Q: What are the sequences?

A: The target, a DUF7667 family protein from Bacillales: MYVVHRVAELLVLSQHRPLTEHEQKEWRESEQFLINREWNLAKLKNFSEMAHMTDDTEWQHEICEKLERMEEAQ

The starting antibody Fv, numbered sequentially along each chain: VH: EVQLQQSGPELVKPGASVKISCKASGYNFTVNNINWVKQSHGKSLEWIGDIFPGEDVISYNQKFKARATLTVDKSSSTAYMELRSLTSEDSAVYYCVKTEFYPLEPRITEVWGTGTTVTVSS VL: DIVMTQSPASLAVSLGQRATISCRASKSLDEDDDIFLHWYQQKPGQPPKLLIYLVSNLESGVPVRFSGSGSGTDFTLNIHPVEEEDVATYYCQHVSLYLVTFGSGTKLEIK

A model of the two together, with the target as the first chain:
């Protein structure tokens, strides 16, 4: 995932010099993206449990496909 | 500054559909969820669902799932909410909302859209 | 699903006095690490405005005369001292991973 690699690069750079204004913006955006991605992953996993409990197989399939794409991208 | 500019008022007939836009500016559209909220007849607030434009993750309140569709256009930083099979009970103000969560502080901030009034009349 | 019950529906308070608004959840919210219980103010013709997040934290720019508290199923918004600009409708909100629910609102008036 590009965002994780970019955050790691900015972290290393920040140990050697102050980040530029552009780099600080990238850091804030990357941070929000990762936080929201984790929130939405947790949401999908919770929906997977709900779809299983209600036997909604179409919904189960949709959630599983989305989770696989997100986890493969990471 | 962050702004969410919504499309103008809609007057529609029962049975029709409406599609409301929410144009975001002042931040990277892909990094935060956009929520949609209905406020009927001056009092009630109901959550319709949300969309994460960065990964196209969508969730719906089950009450609206059969009739609502949330989409985004990343190139124009615009979110859309479509509501189908309208009845008079769908007459309301609809808001888009951007929420930021900073779990380590912790801190939450929000920006609300300008609101879109939908009137369903026969 | 969690239902949020808000009381009173309306409240009239003299300037300088205390307004107390209650929000009750249909089941305990203490099971989460953070309690996603928020308070909003809405004036006529405007969208709702976030006042208090995570039970007791004031949003930036919100006066300290607003405060939130509570745990379990019972949550409270307090306004002291009440000022003229506080005339509005107030809503509580609970956020979970799959559902966002609002209280029915409390209209605050000055008597």

Q: Where is the site?

A: On a mostly helical surface. Heavy-chain loops cover target E29 to K43 and reach K66 and M70, while light-chain CDR-L3 lies along target W39 to M50. All structures and outcomes here come from comparing computed models, with nothing measured. Each mutant is judged against the template, the best design so far.

Q: What does heavy-chain E100N + light-chain L97D do?

A: Predicted binding is about unchanged. Heavy-chain position 100 only grazes target Q32 either way. Light-chain D97 gives up leucine's packing on target W39, A42 and K43, but neighbouring Y98 takes it over, perhaps compensating.

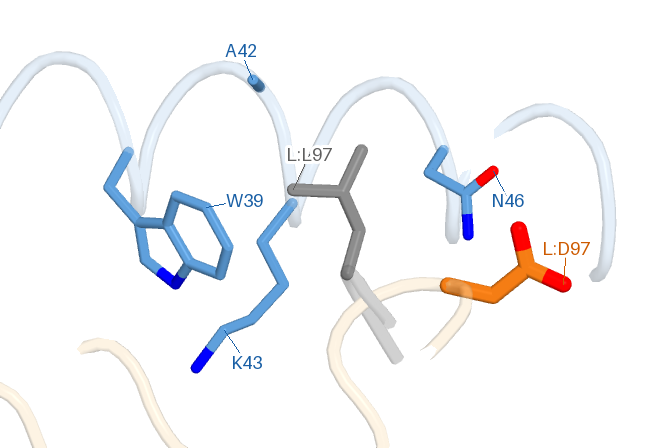
Light-chain L97D near target W39, A42, K43 and N46, with the old side chain gray, the new orange and the target blue. These views use one predicted model apiece and draw its polar contacts as dashes; a bond that most other predictions lack is treated as absent in the text.

Q: And heavy-chain F52N + S59W, in CDR-H2?

A: This is a far poorer predicted binder, with no reliable placement. In the template, heavy-chain F52 rests on target F33, N36, R37 and N40, and S59 hydrogen-bonds to target K43. Losing the ring or crowding the serine's space could be responsible.

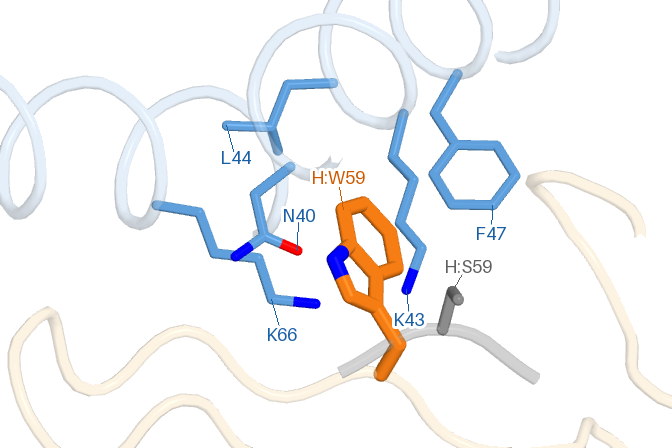
Heavy-chain S59W with target N40, K43, L44, F47 and K66.

Q: What about heavy-chain D50F + F52I?

A: It comes out far behind in the prediction, and its pose is uncertain. The mutations remove an aromatic ring and replace the acid paired with target K43 by a bulky hydrophobe.

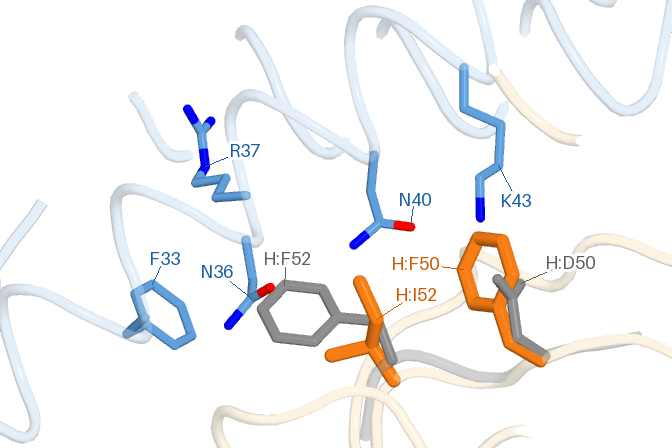
Heavy-chain D50F + F52I, laid onto the template's pose, with target F33, N36, R37, N40 and K43.

Q: Heavy-chain N32G + E55W?

A: The pair is predicted to be harmless. Heavy-chain G32 loses the hydrogen bond to target Q32. Heavy-chain W55 loses the salt bridge to target R37 but keeps packing there and reaches target A73, possibly an even trade.

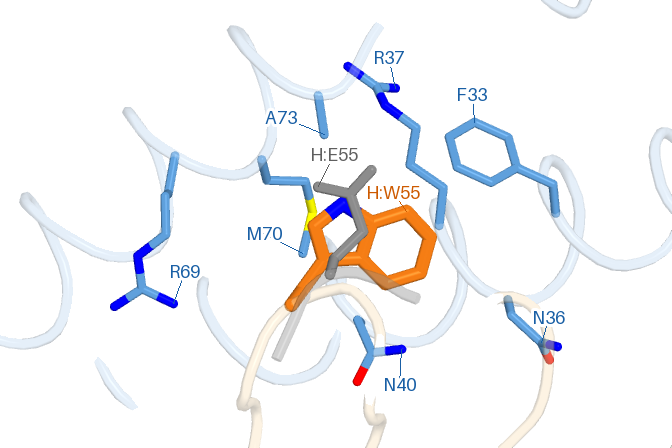
Heavy-chain E55W with target F33, R37, R69, M70 and A73.

Q: How does heavy-chain D50I + F52L fare?

A: It is much less likely to bind, by the model, which finds no convincing pose. Leucine may not substitute for the flat ring against the target helix, though isoleucine beside charged target K43 could also hurt.

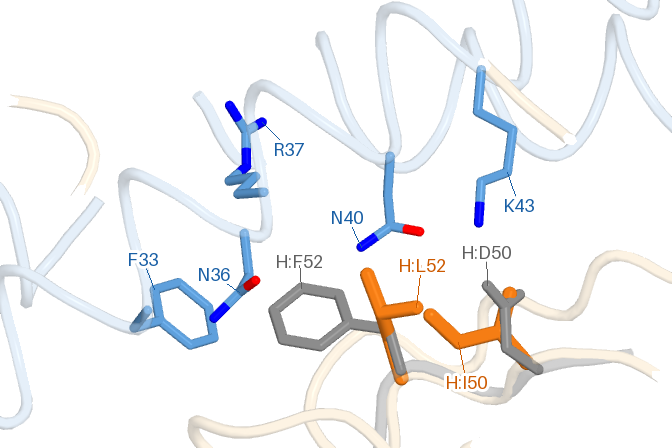
Heavy-chain D50I + F52L, laid onto the template's pose, with target F33, N36, R37, N40 and K43.

Q: And heavy-chain V31I + Y102R?

A: This is predicted to diminish binding. Heavy-chain I31 keeps valine's contacts with target E29, Q32, F33 and N36. Heavy-chain R102 loses tyrosine's packing on target Q32, making it the likelier cause, and N32 loses its hydrogen bond to the same target residue.

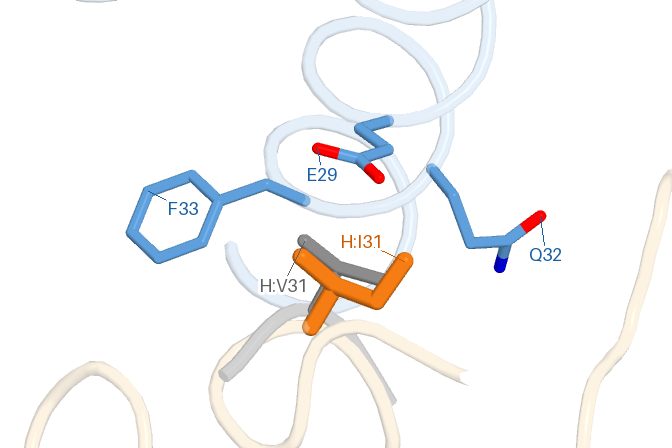
Heavy-chain V31I with target E29, Q32 and F33.

Q: What of heavy-chain F52W + light-chain E31D?

A: It is a better predicted binder and becomes the template. Heavy-chain W52 covers the same target F33, N36, R37 and N40, plausibly more fully, although CDR-H1 loses some packing. Light-chain position 31 has no lasting contact either way, so tryptophan is the likelier, unproven, contributor.

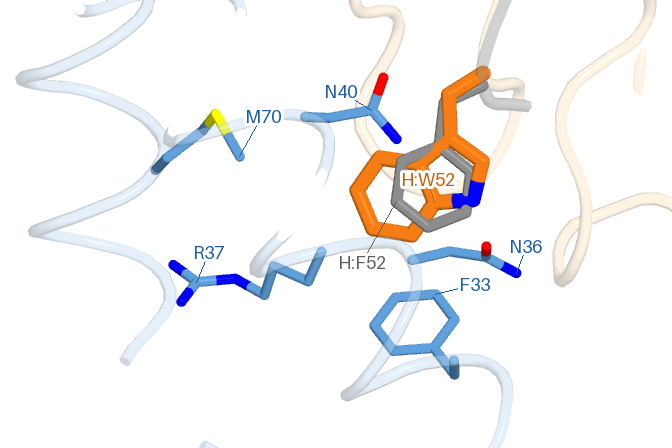
Heavy-chain F52W with target F33, N36, R37, N40 and M70.

Q: Heavy-chain N33D + E100S?

A: The pair is predicted to boost binding and is carried forward. Heavy-chain N33 hydrogen-bonded to target N40; D33 keeps that bond, adds one to target N36 and forms a salt bridge with target K43. A carboxylate suits these amides and the lysine, perhaps outweighing heavy-chain S100's reduced contact with target Q32 and S59's lost bond to target K43.

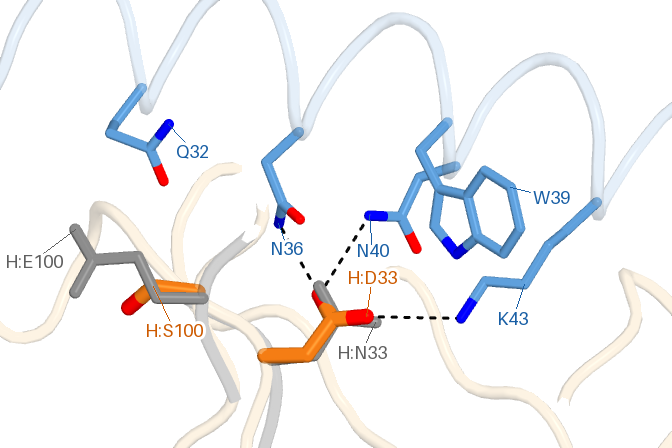
Heavy-chain N33D + E100S with target Q32, N36, W39, N40 and K43.

Q: What does heavy-chain D50E + V57I do?

A: It comes out behind in the prediction. Heavy-chain E50 keeps the salt bridge to target K43, and I57 adds target K66 to valine's packing on target N40, L44 and M70. The contacts don't explain the loss.

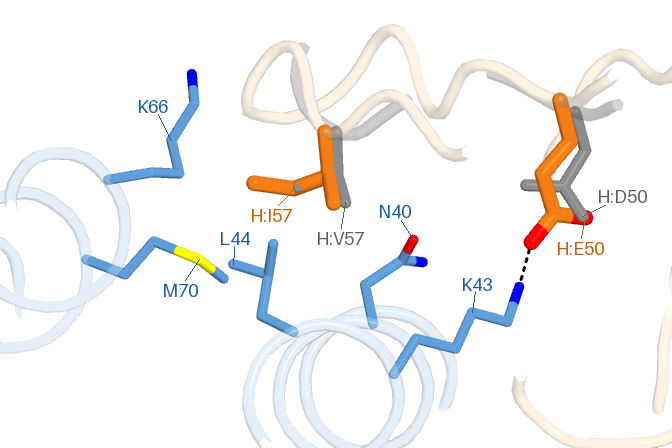
Heavy-chain D50E + V57I with target N40, K43, L44, K66 and M70.

Q: And heavy-chain D50G + L104I?

A: The model sees little difference. Heavy-chain G50 drops the salt bridge to target K43, and I104 loses a faint touch on target E31. That bridge seems dispensable here, perhaps because heavy-chain D33 also pairs with the lysine.

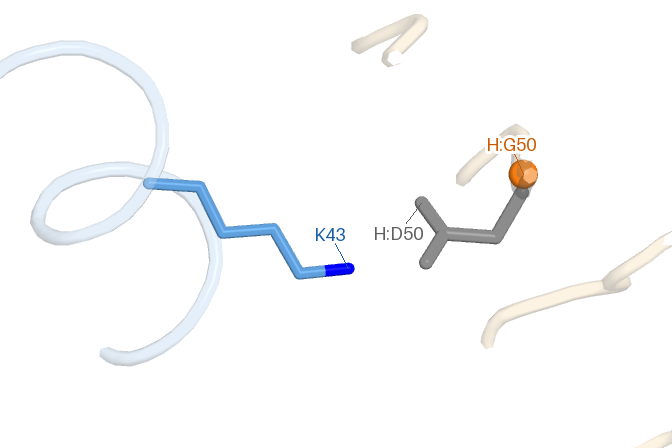
Heavy-chain D50G with target K43.

Q: How about heavy-chain N28T + Y102R?

A: The combination is predicted to be harmful. Heavy-chain T28 gains hydrogen bonds to target E29, but R102 again loses packing on target Q32, and E55 loses its salt bridge to target R37. Both mutants containing Y102R fall behind, implicating it without isolating it.

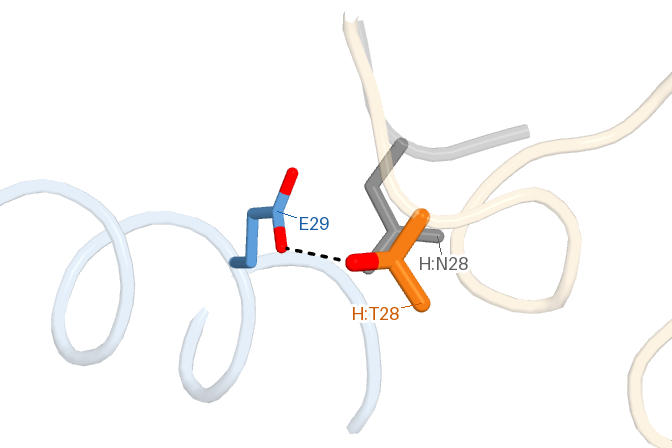
Heavy-chain N28T with target E29.

Q: Heavy-chain F101N + light-chain Y98I?

A: This mutant is more likely to bind, by the model, and becomes the template. Heavy-chain N101 trades a backbone hydrogen bond to target Q32 for a bond to target N36 and packing on target W39. Light-chain Y98 packed only on target M50; I98 also reaches target N46 and F47, suggesting a better fit to this largely nonpolar patch. Either mutation could be responsible.

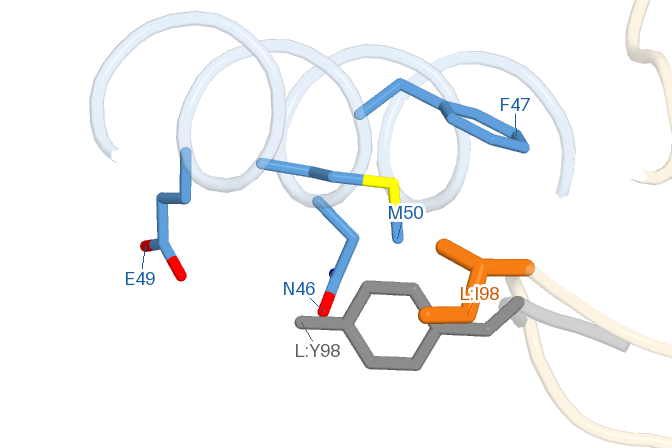
Light-chain Y98I with target N46, F47, E49 and M50.

Q: What about heavy-chain S100E + light-chain L97R?

A: It comes out level in the prediction. Heavy-chain E100 gains a hydrogen bond to target Q32, while N28 loses one to target E29. Light-chain R97 packs on target W39, A42, K43 and N46 as leucine did, presumably through its hydrocarbon stem.

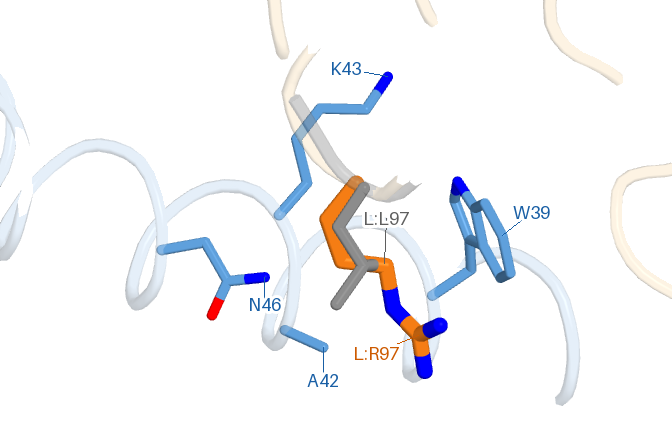
Light-chain L97R with target W39, A42, K43 and N46.

Q: And heavy-chain W52K + light-chain F36M?

A: This is predicted to diminish binding sharply, leaving no dependable pose. Heavy-chain position 52 loses its ring and gains a positive charge near target R37, which may repel it. The light-chain ring against target W39 goes too.

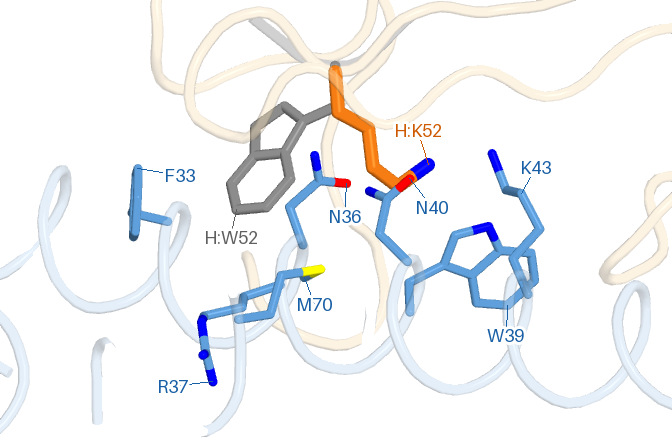
Heavy-chain W52K, laid onto the template's pose, with target F33, N36, R37, W39, N40 and K43.

Q: How does heavy-chain D33P + P103S fare?

A: It is a poorer predicted binder. Proline cannot make heavy-chain D33's bonds to target N36, N40 and K43, and S103 only brushes target E31, Q32 and I35. The pose shifts, taking heavy-chain W52 off target F33 and R37, which suggests the aspartate helps anchor it.

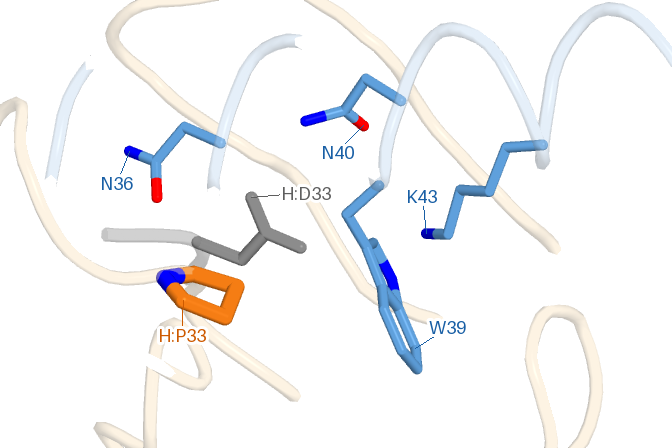
Heavy-chain D33P with target N36, W39, N40 and K43.

Q: Heavy-chain P103D + light-chain L97M?

A: These are predicted to be harmless. Heavy-chain position 103 has no stable contact before or after, and light-chain M97 keeps leucine's packing on target W39, A42, K43 and N46.

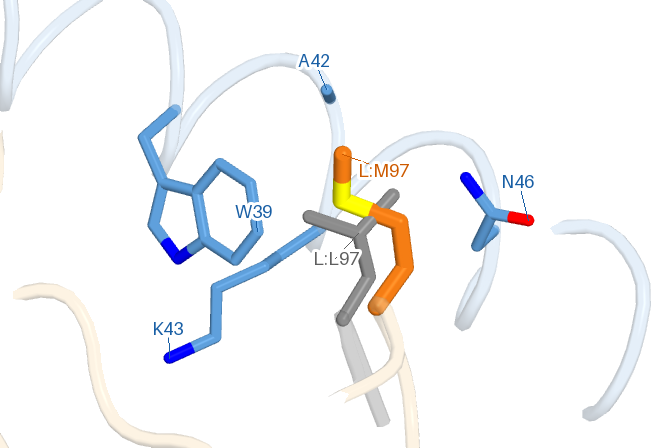
Light-chain L97M with target W39, A42, K43 and N46.

Q: Which design is best overall?

A: The one carrying heavy-chain N33D + F52W + E100S + F101N and light-chain E31D + Y98I. It is a far better predicted binder than the start, with a confidently modelled interface.

Its sequence: VH: EVQLQQSGPELVKPGASVKISCKASGYNFTVNDINWVKQSHGKSLEWIGDIWPGEDVISYNQKFKARATLTVDKSSSTAYMELRSLTSEDSAVYYCVKTSNYPLEPRITEVWGTGTTVTVSS VL: DIVMTQSPASLAVSLGQRATISCRASKSLDDDDDIFLHWYQQKPGQPPKLLIYLVSNLESGVPVRFSGSGSGTDFTLNIHPVEEEDVATYYCQHVSLILVTFGSGTKLEIK

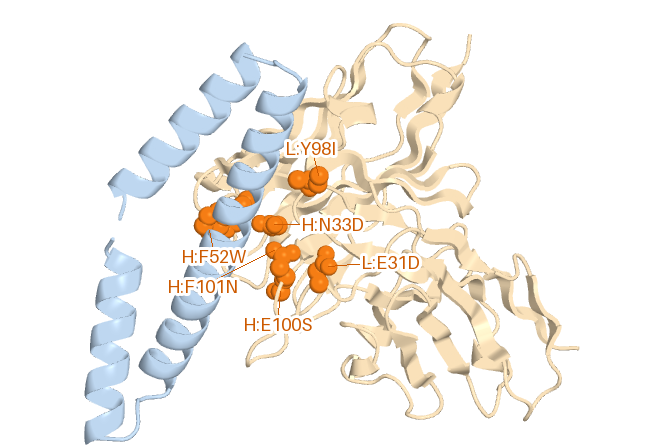
The final complex, with the target pale blue, the binder pale orange and side chains that differ from the start as orange spheres.

Q: What does this target want from a binder?

A: With the caveat that every mutation came paired, the predictions favor an aromatic residue, preferably tryptophan, at heavy-chain 52 against target F33, N36, R37 and N40, and aspartate at heavy-chain 33 to link target N36, N40 and K43. They also favor asparagine at heavy-chain 101 by target N36 and W39, together with isoleucine at light-chain 98 on target F47 and M50. Heavy-chain 100 and light-chain 97 tolerate varied side chains. The predictions argue against a nonaromatic residue at heavy-chain 52, proline at 33 or arginine at 102, and less clearly against enlarging 50 and 57 together.